# Nanobody variants against an anti-sigma factor antagonist

The target is an anti-sigma factor antagonist from Bacillota, and the binder is a nanobody. The site spans several target helices and their neighboring loops. All structures and outcomes here are computed predictions, not measurements.

Target sequence: MPVTMQTAGRTMTAKLSGELDHHHTQKLREEIDRSVLKERPGRLVLDFGGVEFMDSSGIGLVLGRYRLMQELEGRLTLQAMPPHIRRVMRVAGIANLEIDEEESRI

Starting nanobody: QVQLVESGGGLVQAGGSLRLSCAASGFTSRGSAMGWYRQAPGKQRELVAAIFDDGEIFYADFVEGRFTISRGNAKNTVYLQMNSLSVEDTAVYYCATLNLISRRGWEQYWGQGTQVTVSS

Predicted structure:
């Protein structure tokens, strides 16, 4: 299933859903990167509200988009991150990077 | 049980190179990541580079193109080629894995660390 990309001003949101594993993440990151490089937003939001499962490939998706946004002098925001995924991010040392976090939007 | 053994650290002059190696045992590569962290005295441990099951690679900003992470043929070995070293790279370098143990459970395993010292 393709990622849902939305743009509002200088903010681009990638709504993730389903399983973020090594079978699915390569296509997702290519689609996200293509959109980001075309639009060059000031902020990319990765929304985890629809994510049901994540292995380490999901961590790689976050880190790769962090690097991309740093190269574009923009910011990365992680939105609606489930508690167990947030714990994995902390254990992996991602909390030491300049990445914004936001709760779910209603 | 997962065990990680680092090697390749040592003393090197500024501008020099080192290649770090990490061999993992008791490890399955599916759904996992391997990487390198470093910790200088008095500082927090920080991510240097990681390589993921789907081929994604990450480098911290301070690497600035000087380091290259790669996996060995058996996928249970990871390397860090470190070029153009400066005194700021002096630290203990740790190999680490992030393994999925259940649908919601994760564990991170660490090696003992290998000292890298860069002299001017």
């Amino acid at each position: 299933m393709p990622v849902t990309m939305q743009t509002a001003g200088r903010t681009m949101t990638a709504k993730l859903s389903g399983e973020l594993d090594h079978h699915h993440t390569q296509k997702l990151r290519e689609e996200i990167d293509r959109s980001v490089l075309k639009e060059r937003p000031g902020r990319l939001v990765l929304d985890f509200g629809g994510v049901e499962f994540m292995d380490s490939s999901g961590i790689g998706l976050v880190l790769g988009r962090y690097r991309l946004m740093q190269e574009l002098e923009g910011r990365l925001t992680l939105q609606a991150m489930p508690p167990h995924i947030r714990r994995v991010m902390r254990v992996a040392g991602i909390a030491n990077l300049e990445i914004d976090e936001e709760e779910s939007r209603i | 049980q997962v065990q990680l053994v680092e090697s390749g650290g040592g003393l090197v002059q500024a501008g020099g190179s080192l290649r770090l190696s990490c061999a993992a045992s008791g490890f399955t590569s599916r759904g996992s990541a391997m990487g390198w962290y470093r910790q200088a005295p008095g500082k927090q441990r920080e991510l240097v580079a990681a390589i993921f099951d789907d081929g994604e690679i990450f480098y911290a900003d301070f690497v600035e193109g000087r380091f290259t992470i790669s996996r060995g043929n058996a996928k249970n070995t990871v390397y860090l080629q470190m070029n153009s070293l400066s005194v700021e790279d002096t630290a203990v370098y740790y190999c680490a894995t992030l393994n999925l143990i259940s649908r919601r459970g994760w564990e991170q395993y660490w090696g003992q660390g290998t000292q890298v010292t860069v002299s001017s």

Numbering is sequential along each chain and follows no antibody scheme. Each variant is made from, and compared with, the template: the best design so far.

## D53H+F58L

Would you expect D53H+F58L to loosen the binder's hold? Yes, the predicted hold is far looser. In the template, binder D53 rests against target H22, and binder F58 against target L63 and Y66. The variant cannot be placed reliably, so its contacts are unknown and neither mutation can be singled out.

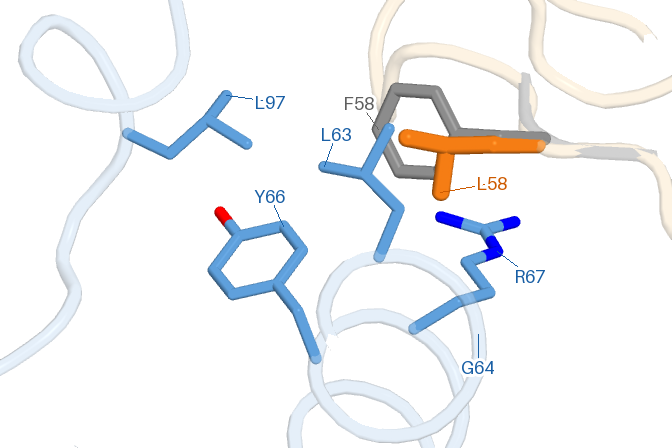
F58L laid onto the template's pose near target L63 and Y66, with the old side chain gray, the new one orange and target residues blue. The close-ups each come from a single predicted structure, whose polar contacts are dashed; the text counts only contacts that most of the models share.

## L100K+R103A

If you tried L100K+R103A, what would you anticipate? A decline in predicted binding. Binder K100 still touches target D55 but loses target F53, while binder A103 gives up both F53 and a hydrogen bond to the target's E52 backbone. Uncovering the F53 ring is a plausible cost.

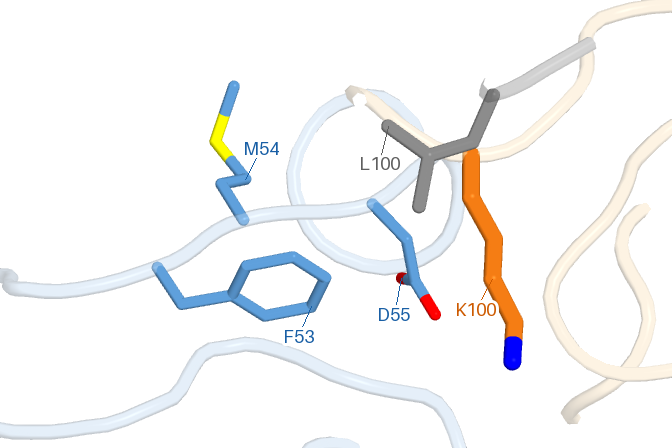
L100K beside target F53, M54 and D55.

## D54T+E56R+L98K

Is D54T+E56R+L98K tolerated? No, predicted affinity falls sharply. The binder loses both acids that pair with target R29, and a charge replaces the leucine lying against target V88. Either change could hurt, but there is no dependable pose to check.

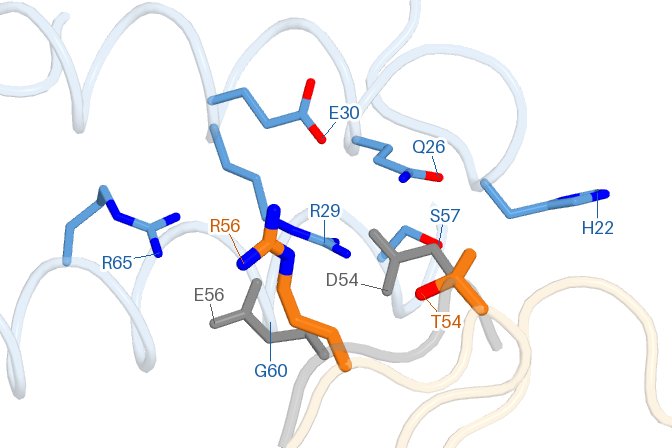
E56R and D54T laid onto the template's pose near target H22, R29 and R65.

## G31H+D54R+R103F

Might G31H+D54R+R103F bind more poorly? Yes, much poorer binding is expected. In the template, the binder's G31 backbone bonds to target S56, its D54 to target R29 and its R103 to target E52. The new arrangement is uncertain, though an arginine facing target R29 may be repelled.

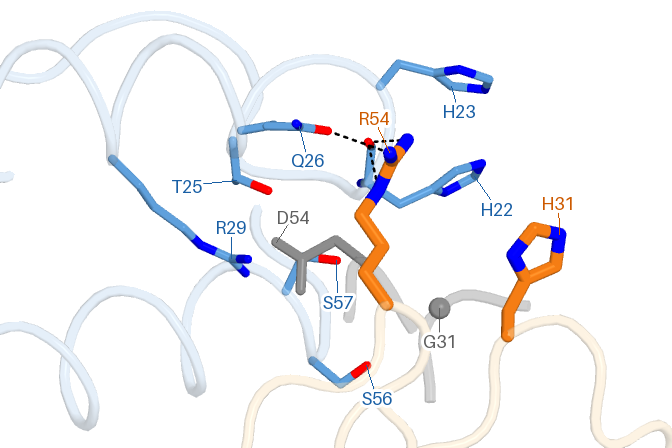
D54R and G31H with target H22, R29 and S56.

## A33Q

What does A33Q do to binding? It weakens it in the prediction. Binder A33 bonds to target S56 through its backbone, and the glutamine variant has no trustworthy pose. A longer polar side chain may be hard to bury here.

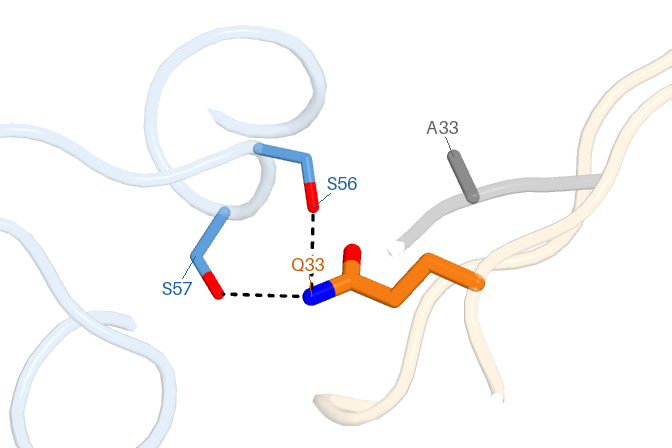
A33Q near target S56 and S57.

## G31L+D53N+D54V

What's the binding outcome of G31L+D53N+D54V? A predicted reduction. The original binder residues contact target H22, T25, R29 and S56, and valine cannot reproduce the salt bridge to R29. With the variant's placement unresolved, the cause stays open.

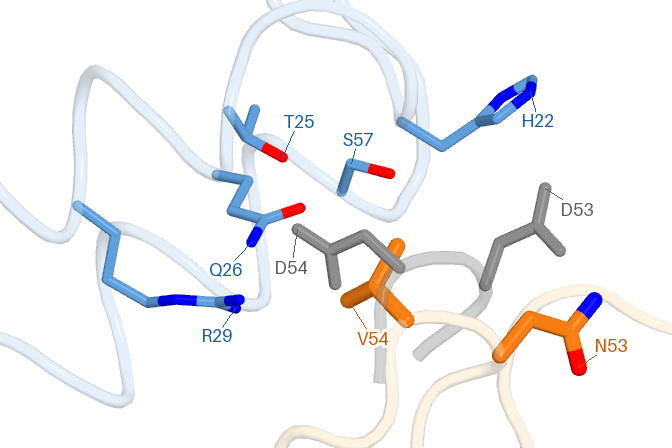
D54V and D53N near target H22, T25 and R29.

## F58W+L98F+L100T

Would you expect F58W+L98F+L100T to loosen the hold? Yes, the modelled hold loosens. All three binder positions cover hydrophobic target residues: L63, V88 and F53, respectively. Larger rings might crowd the interface and threonine might cover less, but no reliable pose confirms either idea.

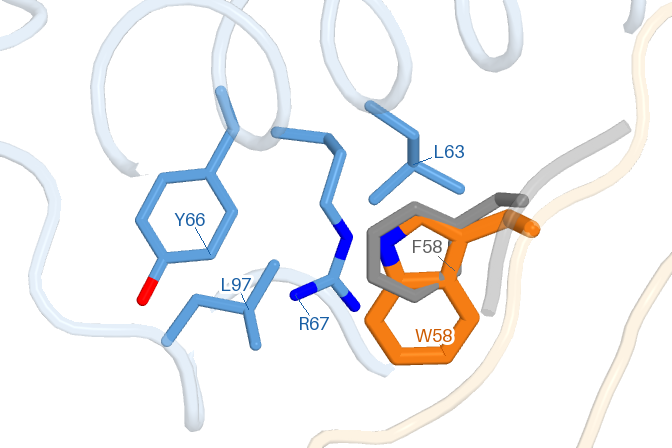
F58W beside target L63, Y66 and R67.

## A33M

If you tried A33M, what would you anticipate? A large improvement in predicted binding. Binder M33, in CDR1, reaches target A92, which alanine does not. Binder L98 now touches A92 too, and binder D61 gains a hydrogen bond to target Y66, although some contacts with target H22 and S56 lapse.

Glutamine is similar in length yet fares worse, suggesting that this space favors a flexible, nonpolar side chain. This variant becomes the template.

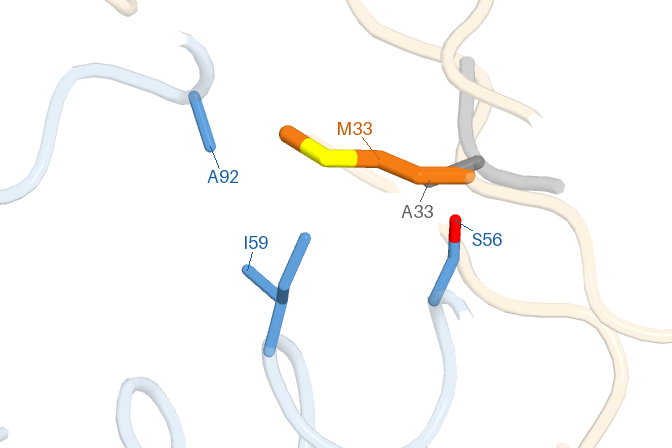
A33M with target S56, I59 and A92.

## M33F+W106L

Is M33F+W106L tolerated? No, much of the predicted affinity is lost. In the template, binder M33 meets target A92, and binder W106 spans target M54, D55, S56 and V88. A rigid ring may fit the first space badly and leucine may underfill the second, but the variant's pose is uncertain.

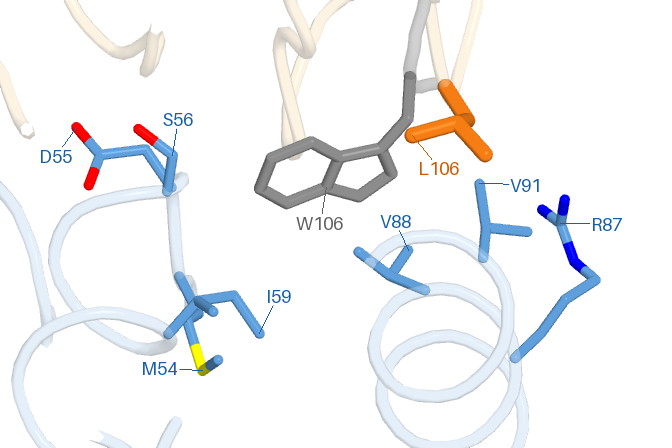
W106L among target M54, D55, S56 and V88.

## G31Y+D53S+G55Q

Might G31Y+D53S+G55Q bind more poorly? No, it is predicted to bind better. Binder Y31 keeps the backbone bonds to target S56 and adds a ring against target H22 and D55. Binder S53 hydrogen-bonds to target D55, S56 and S57, where aspartate only grazes H22. A small neutral hydroxyl plausibly suits the acidic D55 better than another acid does.

Binder Q55 makes no lasting contact, and binder E56 loses its salt bridge to target R65. All three mutations enter the template.

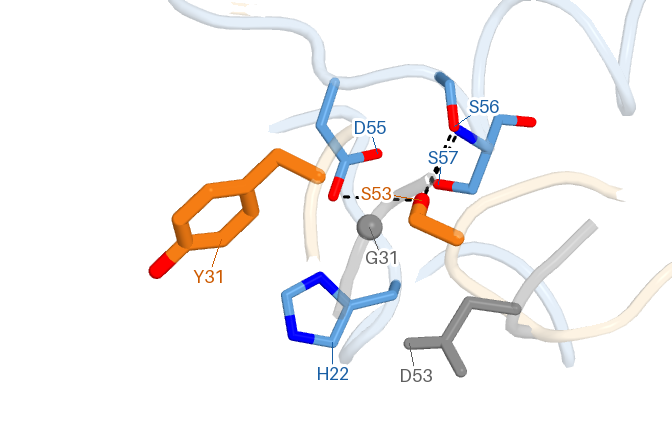
G31Y and D53S with target H22, D55, S56 and S57.

## Y31G

What does Y31G do to binding? It greatly weakens predicted binding. Glycine retains the backbone bonds to target S56, but the ring's packing disappears, and binder S53 loses its bonds to target D55 and S56. This lone reversion shows that the tyrosine matters, perhaps partly by holding the binder's serine in place.

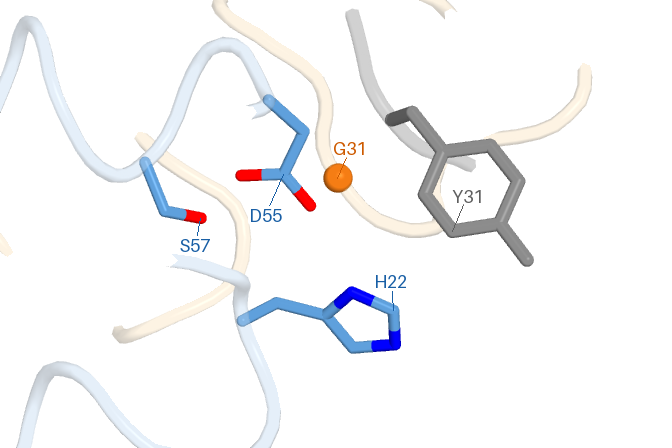
Y31G near target H22, D55 and S57.

## E56R

What's the binding outcome of E56R? A large predicted reduction. Binder R56 still lies against target R29, but two positive charges now replace a salt bridge. Binder Y31, M33 and S53 each lose a hydrogen bond as well, suggesting that repulsion disturbs the neighboring interface.

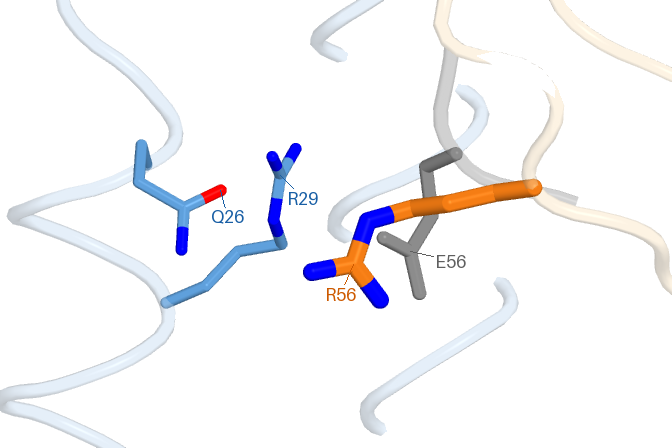
E56R beside target Q26 and R29.

## M33D+S53I

Would you expect M33D+S53I to loosen the hold? Yes, the computed hold is much looser. A charge replaces the methionine that meets target I59 and A92, and isoleucine removes the hydroxyl that bonds to target D55 and S56. Both look chemically mismatched, though the variant cannot be positioned with confidence.

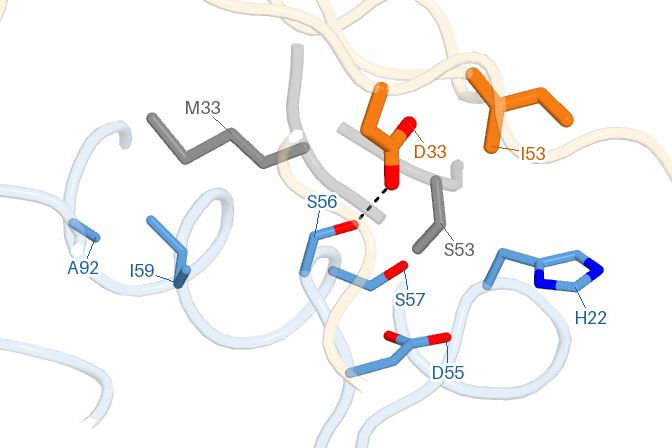
M33D and S53I with target D55, S56, I59 and A92.

## R30K+E56D+R103S

If you tried R30K+E56D+R103S, what would you anticipate? A steep decline in predicted binding. Binder K30 loses the hydrogen bond to target H22, and binder S103 lets go of target E52 and F53. Binder D56 keeps its charge but only brushes target R29, probably because it is shorter. The three effects cannot be separated.

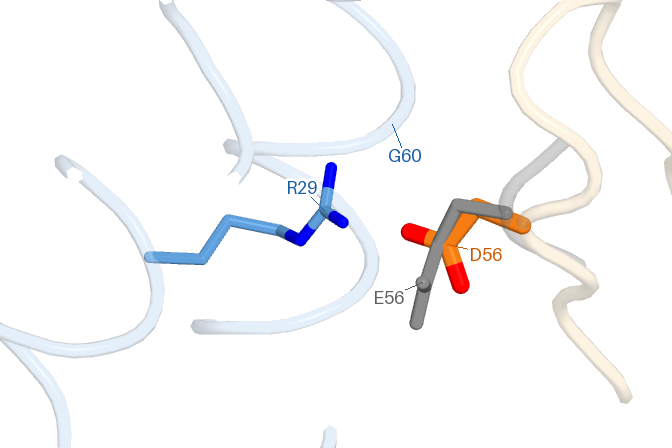
E56D near target R29 and G60.

## T28I+Q108N

Is T28I+Q108N tolerated? Yes, and predicted affinity even improves. Binder position 28 has no persistent target contact with either side chain, and binder N108 touches target V91 just as glutamine does. The contacts do not explain the gain. Both mutations join the template.

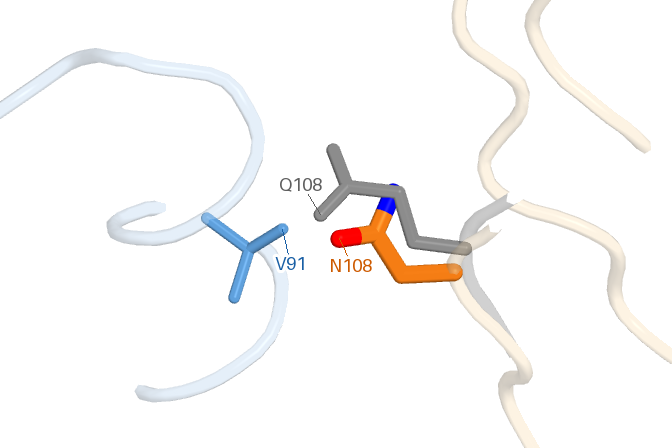
Q108N beside target V91.

## Y31G+S53D+W106L

Might Y31G+S53D+W106L bind more poorly? Yes, far poorer binding is expected. Binder G31 loses the packing on target H22 and D55, and binder D53 lacks serine's hydrogen bonds. Binder L106 touches target V88 and V91 but no longer reaches M54, D55, S56 or I59. Y31G is already costly alone, so the share of the other two is unclear.

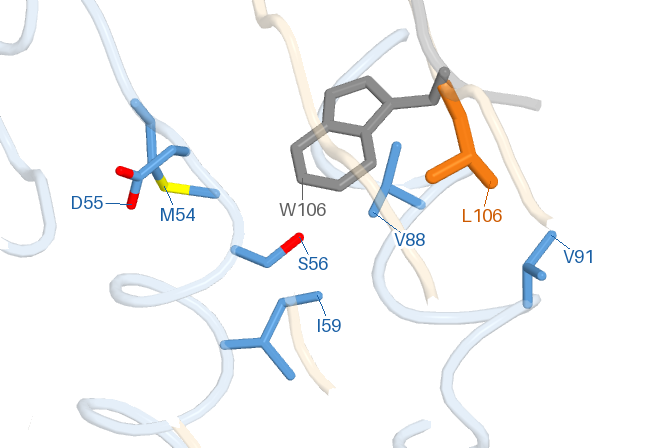
W106L with target M54, D55, I59, V88 and V91.

## F58Y+R104K

What does F58Y+R104K do to binding? Nothing notable; predicted binding holds steady. Binder Y58 stays on target L63 and trades target Y66 for R67, which loses its salt bridge to binder D61. Binder K104 meets target H84 as arginine does. The template stays unchanged.

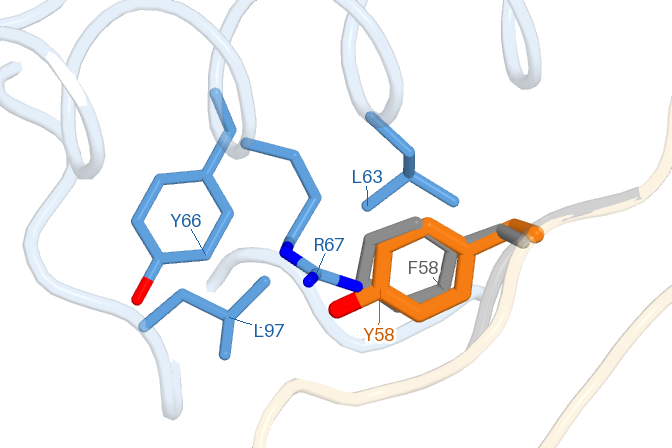
F58Y near target L63, Y66 and R67.

## The best design

The best design is the T28I+Q108N variant, which carries T28I+G31Y+A33M+D53S+G55Q+Q108N relative to the start and is predicted to bind far better than it.

Final nanobody: QVQLVESGGGLVQAGGSLRLSCAASGFISRYSMMGWYRQAPGKQRELVAAIFSDQEIFYADFVEGRFTISRGNAKNTVYLQMNSLSVEDTAVYYCATLNLISRRGWENYWGQGTQVTVSS

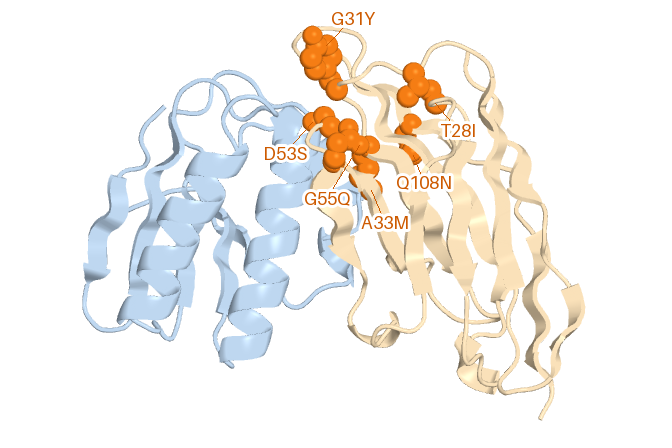
The whole final complex, with the target pale blue, the binder pale orange and side chains that differ from the start as orange spheres.

## What does this target want from a binder?

The predictions favor three features that single mutations support: a flexible hydrophobic methionine at binder position 33 against target I59 and A92, a tyrosine at binder 31 over target H22 and D55, and a glutamate at binder 56 paired with target R29.

Other preferences rest on contacts and combined mutations. Binder S53 offers a small hydroxyl to target D55 and S56, while binder D54 gives target R29 a second acid. Binder F52 and an aromatic ring at 58 cover target L63. In CDR3, binder L98 and the broad ring of W106 cover target V88, and binder L100 and R103 cover target F53.

The predictions disfavor positive charge facing target R29, polar side chains at binder 33 and a return to glycine at binder 31. Variants that shorten binder E56, shrink binder W106 or uncover target F53 also fare worse, though always with several mutations at once.